Student: The target is a bacterial HEPN domain-containing protein, with this sequence: MSFDWSQYLNLAKELTDQPTTPANQEAKLRDAISRSYYAAFILARNYLRDQEGISIPKISDAHRYVWEQFKLNPHPQRQLIANNLKRLRAYRNQADYVDKFPGLAGATIIALDLSEEVISILSNL

The starting design is a 67-residue minibinder: SDREELHLFMDDIGRVVRKLYAREGMRAARRFAAAFRAAADETAEDYGLLNIHADAKYQEVFGRYLN

Computed backbone of the complex, before any changes:
């Protein structure tokens, strides 16, 4: 039985809702953003591999390649997935690597929404 | 650029607020627009961008809900 990657979005939601000490609240929000991106990205990658038979490159090119496959298809649902993946990746880069993240709480809410939208669209393709 | 990054953030905010308005009405949309405006203001200040309130994207995203 393979792992259900949509559970990363559920984890992200739990991280934003849990009572916490001030000391680790930012870390939880940053992790929620990161989990939100990976849930959407991995489900999109698996869709291309499993439903369209597309070979996905390993290593760092996979993120760009998955985004490109949706971006290059003019269908509106594919364009929405591409846009959301690009925005989510940008938020994840800030969450994972950038010391100052102004507007972090708002960005977390946005990332959860963008991720849920990708997953919903993928399930209806 | 830092202004382009802020504009992308404000575009994302606008989409979320419009969905909230459609689902839950103006009162909920105004509450979240106020919180997101504070986030945009903080981001603009951190980037050193002056006169953000005159910015056309800023007015497009927030003006309907907060003025």

Where does it sit?

Tutor: Its first two helices lie against a mostly helical site, where target Tyr91, Ile109 and Ile110 are bordered by charged residues, including Arg87, Asp113 and Glu117, and a loop carrying Pro102. All structures and binding effects here are computed, presumably sensible estimates rather than measurements.

Student: Which direction does binding move with binder aspartate 46 to alanine?

Tutor: Sharply upward, the predictions say. In the second helix, Asp46 forms a salt bridge with target Lys100 and rests against Pro102. Alanine keeps only the proline contact, so a small, helix-friendly, uncharged side chain seems worth more here than the bridge. This variant becomes the working design.

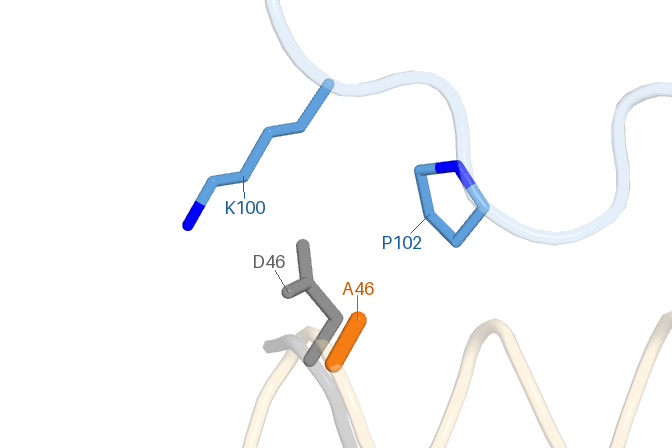
Aspartate 46 to alanine, with the old side chain gray, the new one orange, and target Lys100 and Pro102 blue. Throughout, dashed lines are the polar contacts of just the one model drawn; the text follows the consensus of the predictions, so the two can differ.

Student: Is the isoleucine 13 to leucine variant a stronger or weaker binder than the working design?

Tutor: A much weaker one, as modelled. In the first helix, leucine still meets target Ile110 and adds Gly106. Some neighbours gain contacts, but binder Phe36 loses Gly106 and Ile110, and Asp12 stops packing against target Arg87. The different branching may disturb their fit. Ile13 stays.

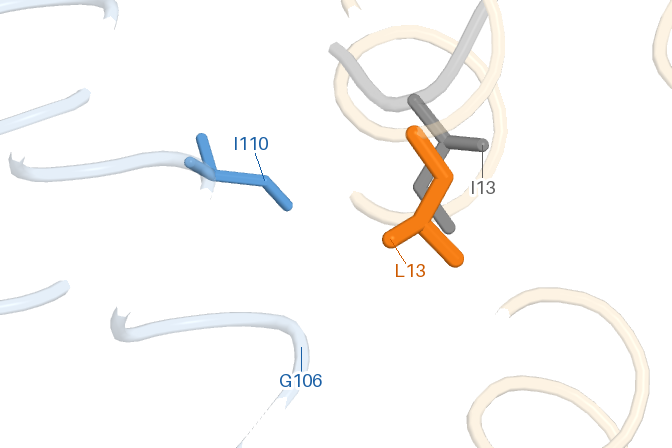
Isoleucine 13 to leucine, with target Gly106 and Ile110.

Student: Is valine 16 to proline enhancing, neutral or detrimental for affinity?

Tutor: Strongly detrimental, by prediction. Valine lies against target Ile110 and Asp113, whereas proline only grazes them. Binder Lys19 also loses its salt bridge to Asp113, though Leu8 gains contact with target Arg87. Proline lacks a backbone amide hydrogen and probably distorts the first helix, so Val16 remains.

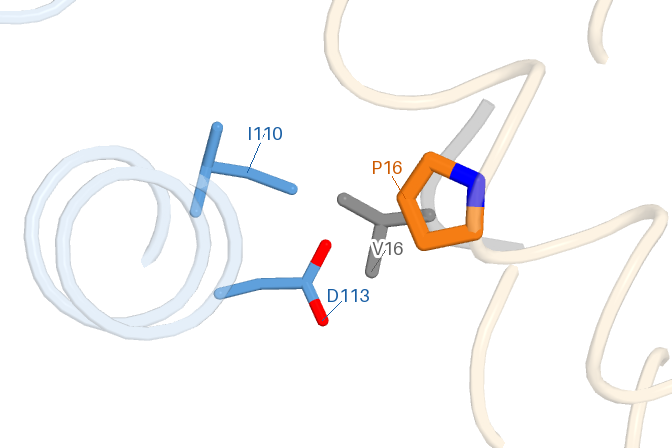
Valine 16 to proline, with target Ile110 and Asp113.

Student: With arginine 23 to histidine, is binding tightened or loosened?

Tutor: Seemingly neither, in the model. Neither side chain makes lasting contact with the target from this first-helix position. The working design keeps arginine.

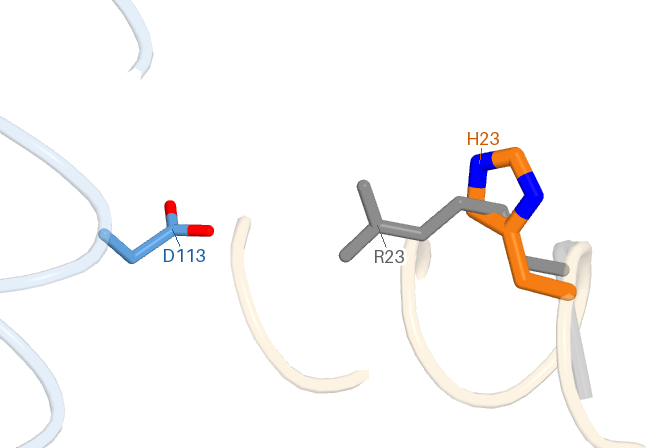
Arginine 23 to histidine, with target Asp113.

Student: What happens to affinity with aspartate 12 to isoleucine?

Tutor: Predicted affinity falls steeply. From the first helix, Asp12 nestles against target Arg87, Tyr91 and Ile110, with a salt bridge to the arginine and a hydrogen bond to the tyrosine. Isoleucine's side chain can form neither bond, which may be why the variant has no reliable placement on the target. Asp12 stays.

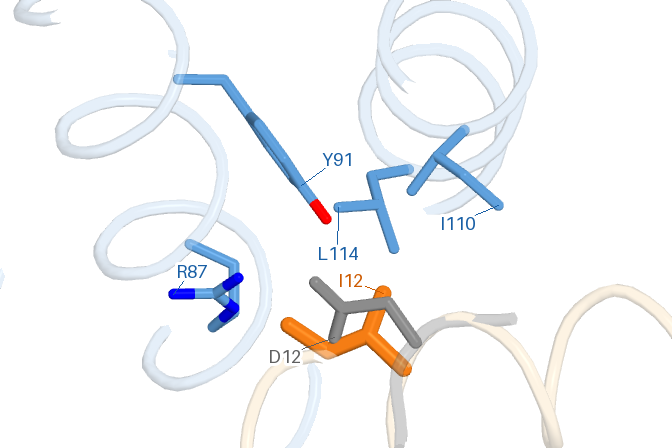
Aspartate 12 to isoleucine, overlaid on the working design's pose, with target Arg87, Tyr91, Ile110 and Leu114.

Student: Which way does binding go with phenylalanine 32 to glutamine?

Tutor: Upward, as computed. Phe32, in the second helix, has no consistent target contact, and glutamine just brushes target Ile109. So light a touch explains little, though a polar residue may suit the interface's edge. The mutation joins the working design.

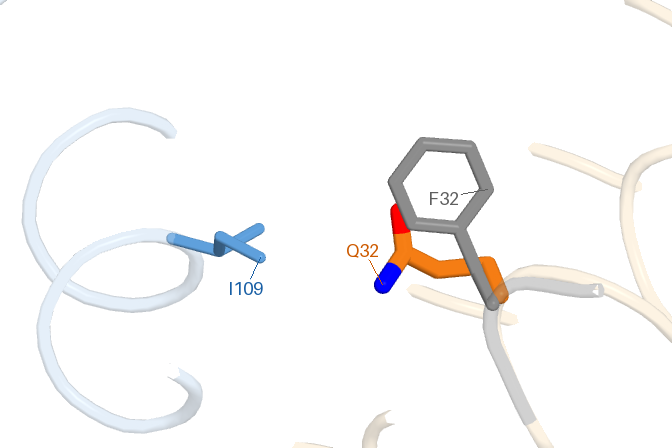
Phenylalanine 32 to glutamine, with target Ile109.

Student: Does leucine 8 to valine make a stronger binder or a weaker one?

Tutor: Neither; it is predicted to bind equivalently. Leu8, in the first helix, skims target Arg87. Valine sits more fully against it to no evident benefit, and is not kept.

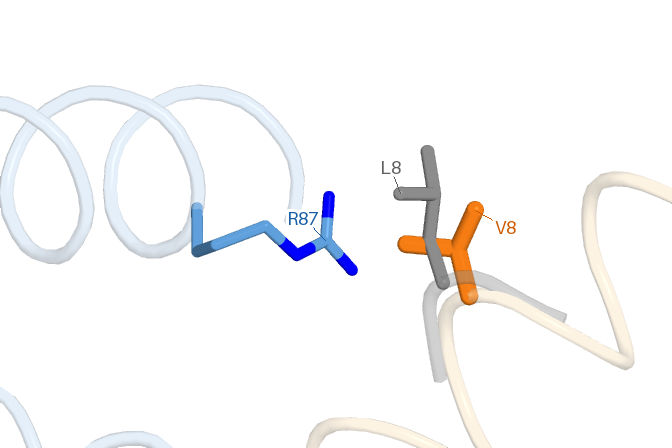
Leucine 8 to valine, with target Arg87.

Student: How would you classify leucine 8 to tyrosine?

Tutor: Neutral for modelled affinity. The ring lies against target Arg87, and binder Arg15 gains a hydrogen bond to target Asn84, yet the added contacts bring no advantage. Leucine remains.

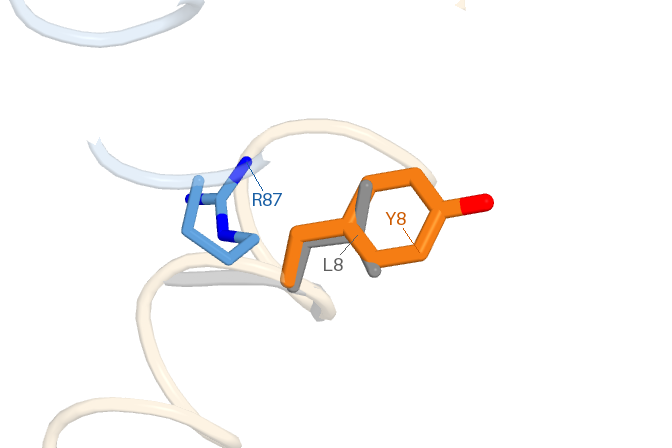
Leucine 8 to tyrosine, with target Arg87.

Student: Does leucine 8 to arginine tighten or loosen binding?

Tutor: Apparently neither, by prediction. A light contact gives way to a positive charge near target Arg87. These flexible side chains may let water soften the repulsion. The working design is unchanged.

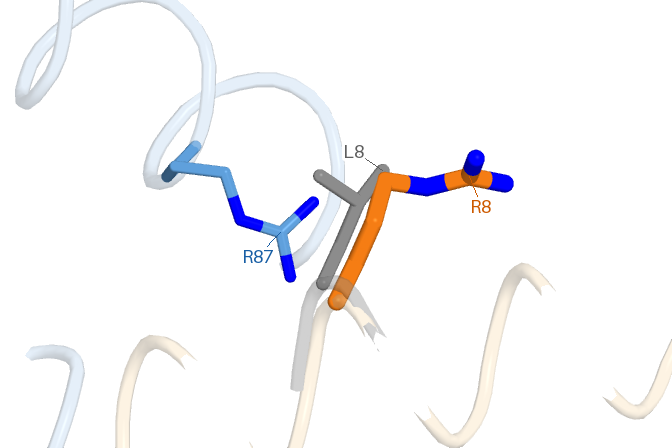
Leucine 8 to arginine, with target Arg87.

Student: What does glutamate 42 to serine do to affinity?

Tutor: Computed affinity holds steady. Glu42, in the second helix, leans on target Pro102 and hydrogen-bonds to the backbone of Gly103. Serine hardly reaches either, suggesting those contacts are dispensable. Glutamate is retained.

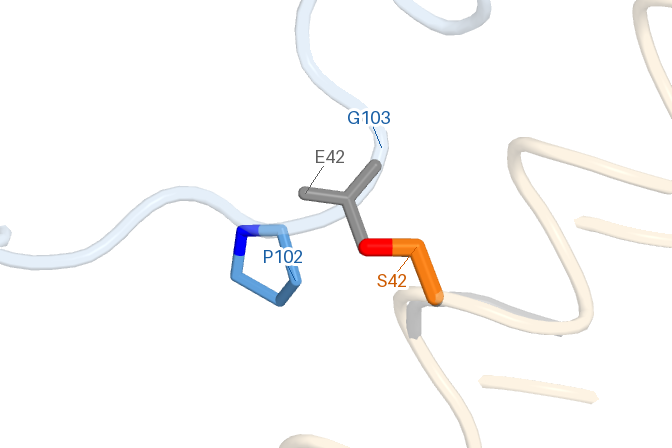
Glutamate 42 to serine, with target Pro102 and Gly103.

Student: Where does binding move with aspartate 12 to histidine?

Tutor: Far downward, in the predictions. Aspartate bonds with target Arg87 and Tyr91, while the histidine variant cannot be placed with confidence. As with isoleucine, the likely loss is a compact, negatively charged group, for which polarity alone seems no substitute. Asp12 stays.

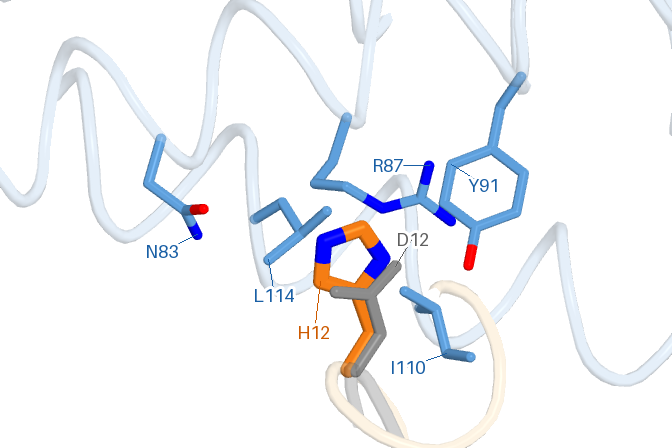
Aspartate 12 to histidine, overlaid on the working design's pose, with target Asn83, Arg87, Tyr91, Ile110 and Leu114.

Student: Is the glutamine 32 to methionine variant stronger or weaker?

Tutor: Neither; expected binding is about equal. Methionine makes fuller contact with target Ile109, and binder Arg15 gains a hydrogen bond to target Asn84, but binder Ala39 loses touch with target Gly103. These changes may offset each other. Glutamine carries forward.

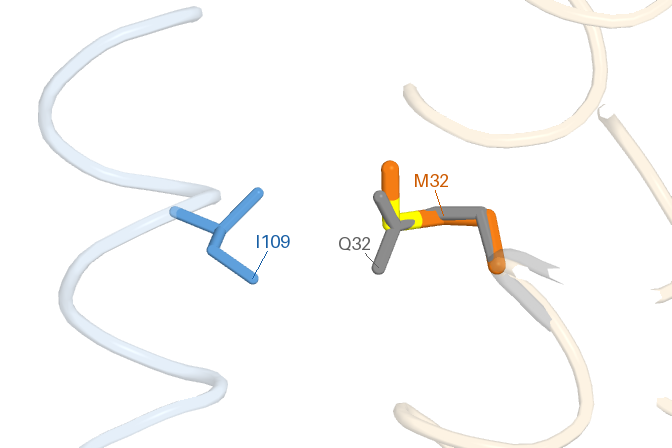
Glutamine 32 to methionine, with target Ile109.

Student: Would you call lysine 19 to arginine enhancing, neutral or detrimental?

Tutor: Neutral, as modelled. Both residues form salt bridges from the first helix to target Asp113 and Glu117. Arginine adds packing against Glu117, and binder Arg15 again bonds to target Asn84, but the shared positive charge appears sufficient. Lysine stays.

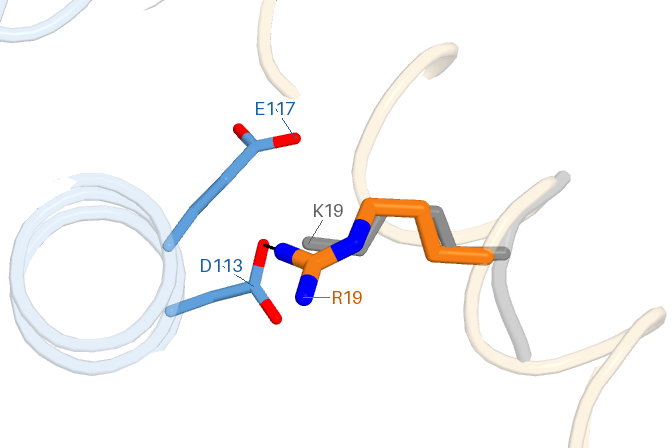
Lysine 19 to arginine, with target Asp113 and Glu117.

Student: With isoleucine 13 to tryptophan, is binding tighter or looser?

Tutor: Much looser, by the look of the prediction. Ile13 only lightly touches target Ile110 in the working design, yet tryptophan leaves no trustworthy bound arrangement. Together with leucine, this suggests a space sensitive to both shape and size. Isoleucine remains.

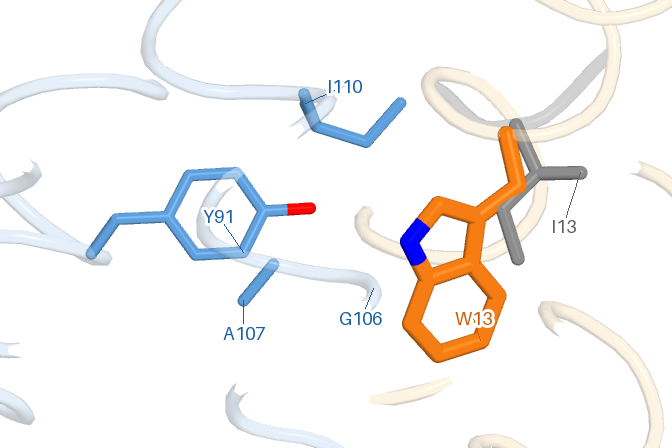
Isoleucine 13 to tryptophan, with target Tyr91, Gly106, Ala107 and Ile110.

Student: What happens to affinity when alanine 39 to aspartate is introduced?

Tutor: Predicted affinity rises. Ala39, in the second helix, contacts target Gly103. Aspartate keeps that contact, reaches Gly106 and hydrogen-bonds to its backbone, while binder Leu8 settles against target Arg87. Glycine leaves its backbone accessible, which plausibly suits a short hydrogen-bond acceptor. The working design takes this mutation.

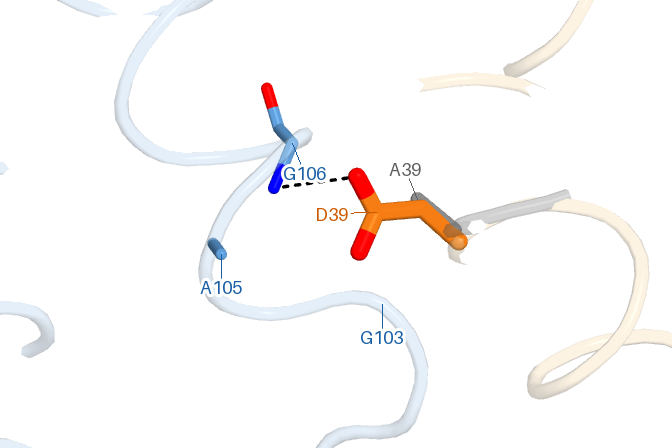
Alanine 39 to aspartate, with target Gly103, Ala105 and Gly106.

Student: Which direction does leucine 8 to aspartate take binding?

Tutor: Nowhere; it stays flat in the model. Both side chains rest against target Arg87, and no salt bridge appears despite the opposite charges. Leucine is kept.

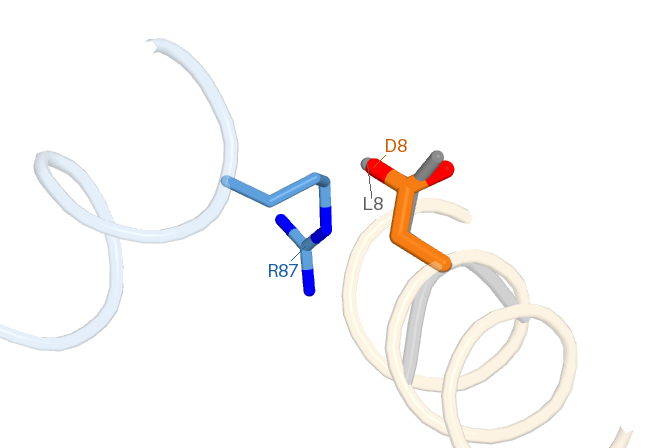
Leucine 8 to aspartate, with target Arg87.

Student: Which design comes out best overall?

Tutor: The one combining aspartate 46 to alanine, phenylalanine 32 to glutamine and alanine 39 to aspartate. Its interface is confidently modelled, and it is predicted to bind far better than the start: SDREELHLFMDDIGRVVRKLYAREGMRAARRQAAAFRADADETAEAYGLLNIHADAKYQEVFGRYLN

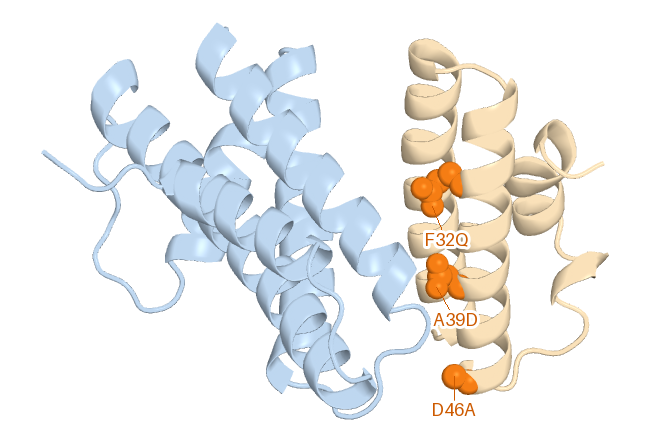
The final complex, with the target pale blue, the binder pale orange, and side chains that differ from the start as orange spheres.

Student: So what does this target want from a binder?

Tutor: On the binder's first helix, the predictions favor Asp12 bonding to target Arg87 and Tyr91, with the branched hydrophobic Ile13 and Val16 beside target Ile110. Either lysine or arginine at 19 pairs with target Asp113 and Glu117. The binder's aromatic Phe9 and Phe36 cover the patch around Ile110, though no variant tests them.

On the second helix, they favor a small alanine at 46 against target Pro102, aspartate at 39 for the backbone of target Gly106, and glutamine or methionine over phenylalanine at 32. Binder positions 8, 23 and 42 tolerate the substitutions tried, and extra contacts alone need not improve predicted binding. Avoid removing the carboxylate at 12, reshaping or enlarging the side chain at 13, and putting proline into the helix at 16.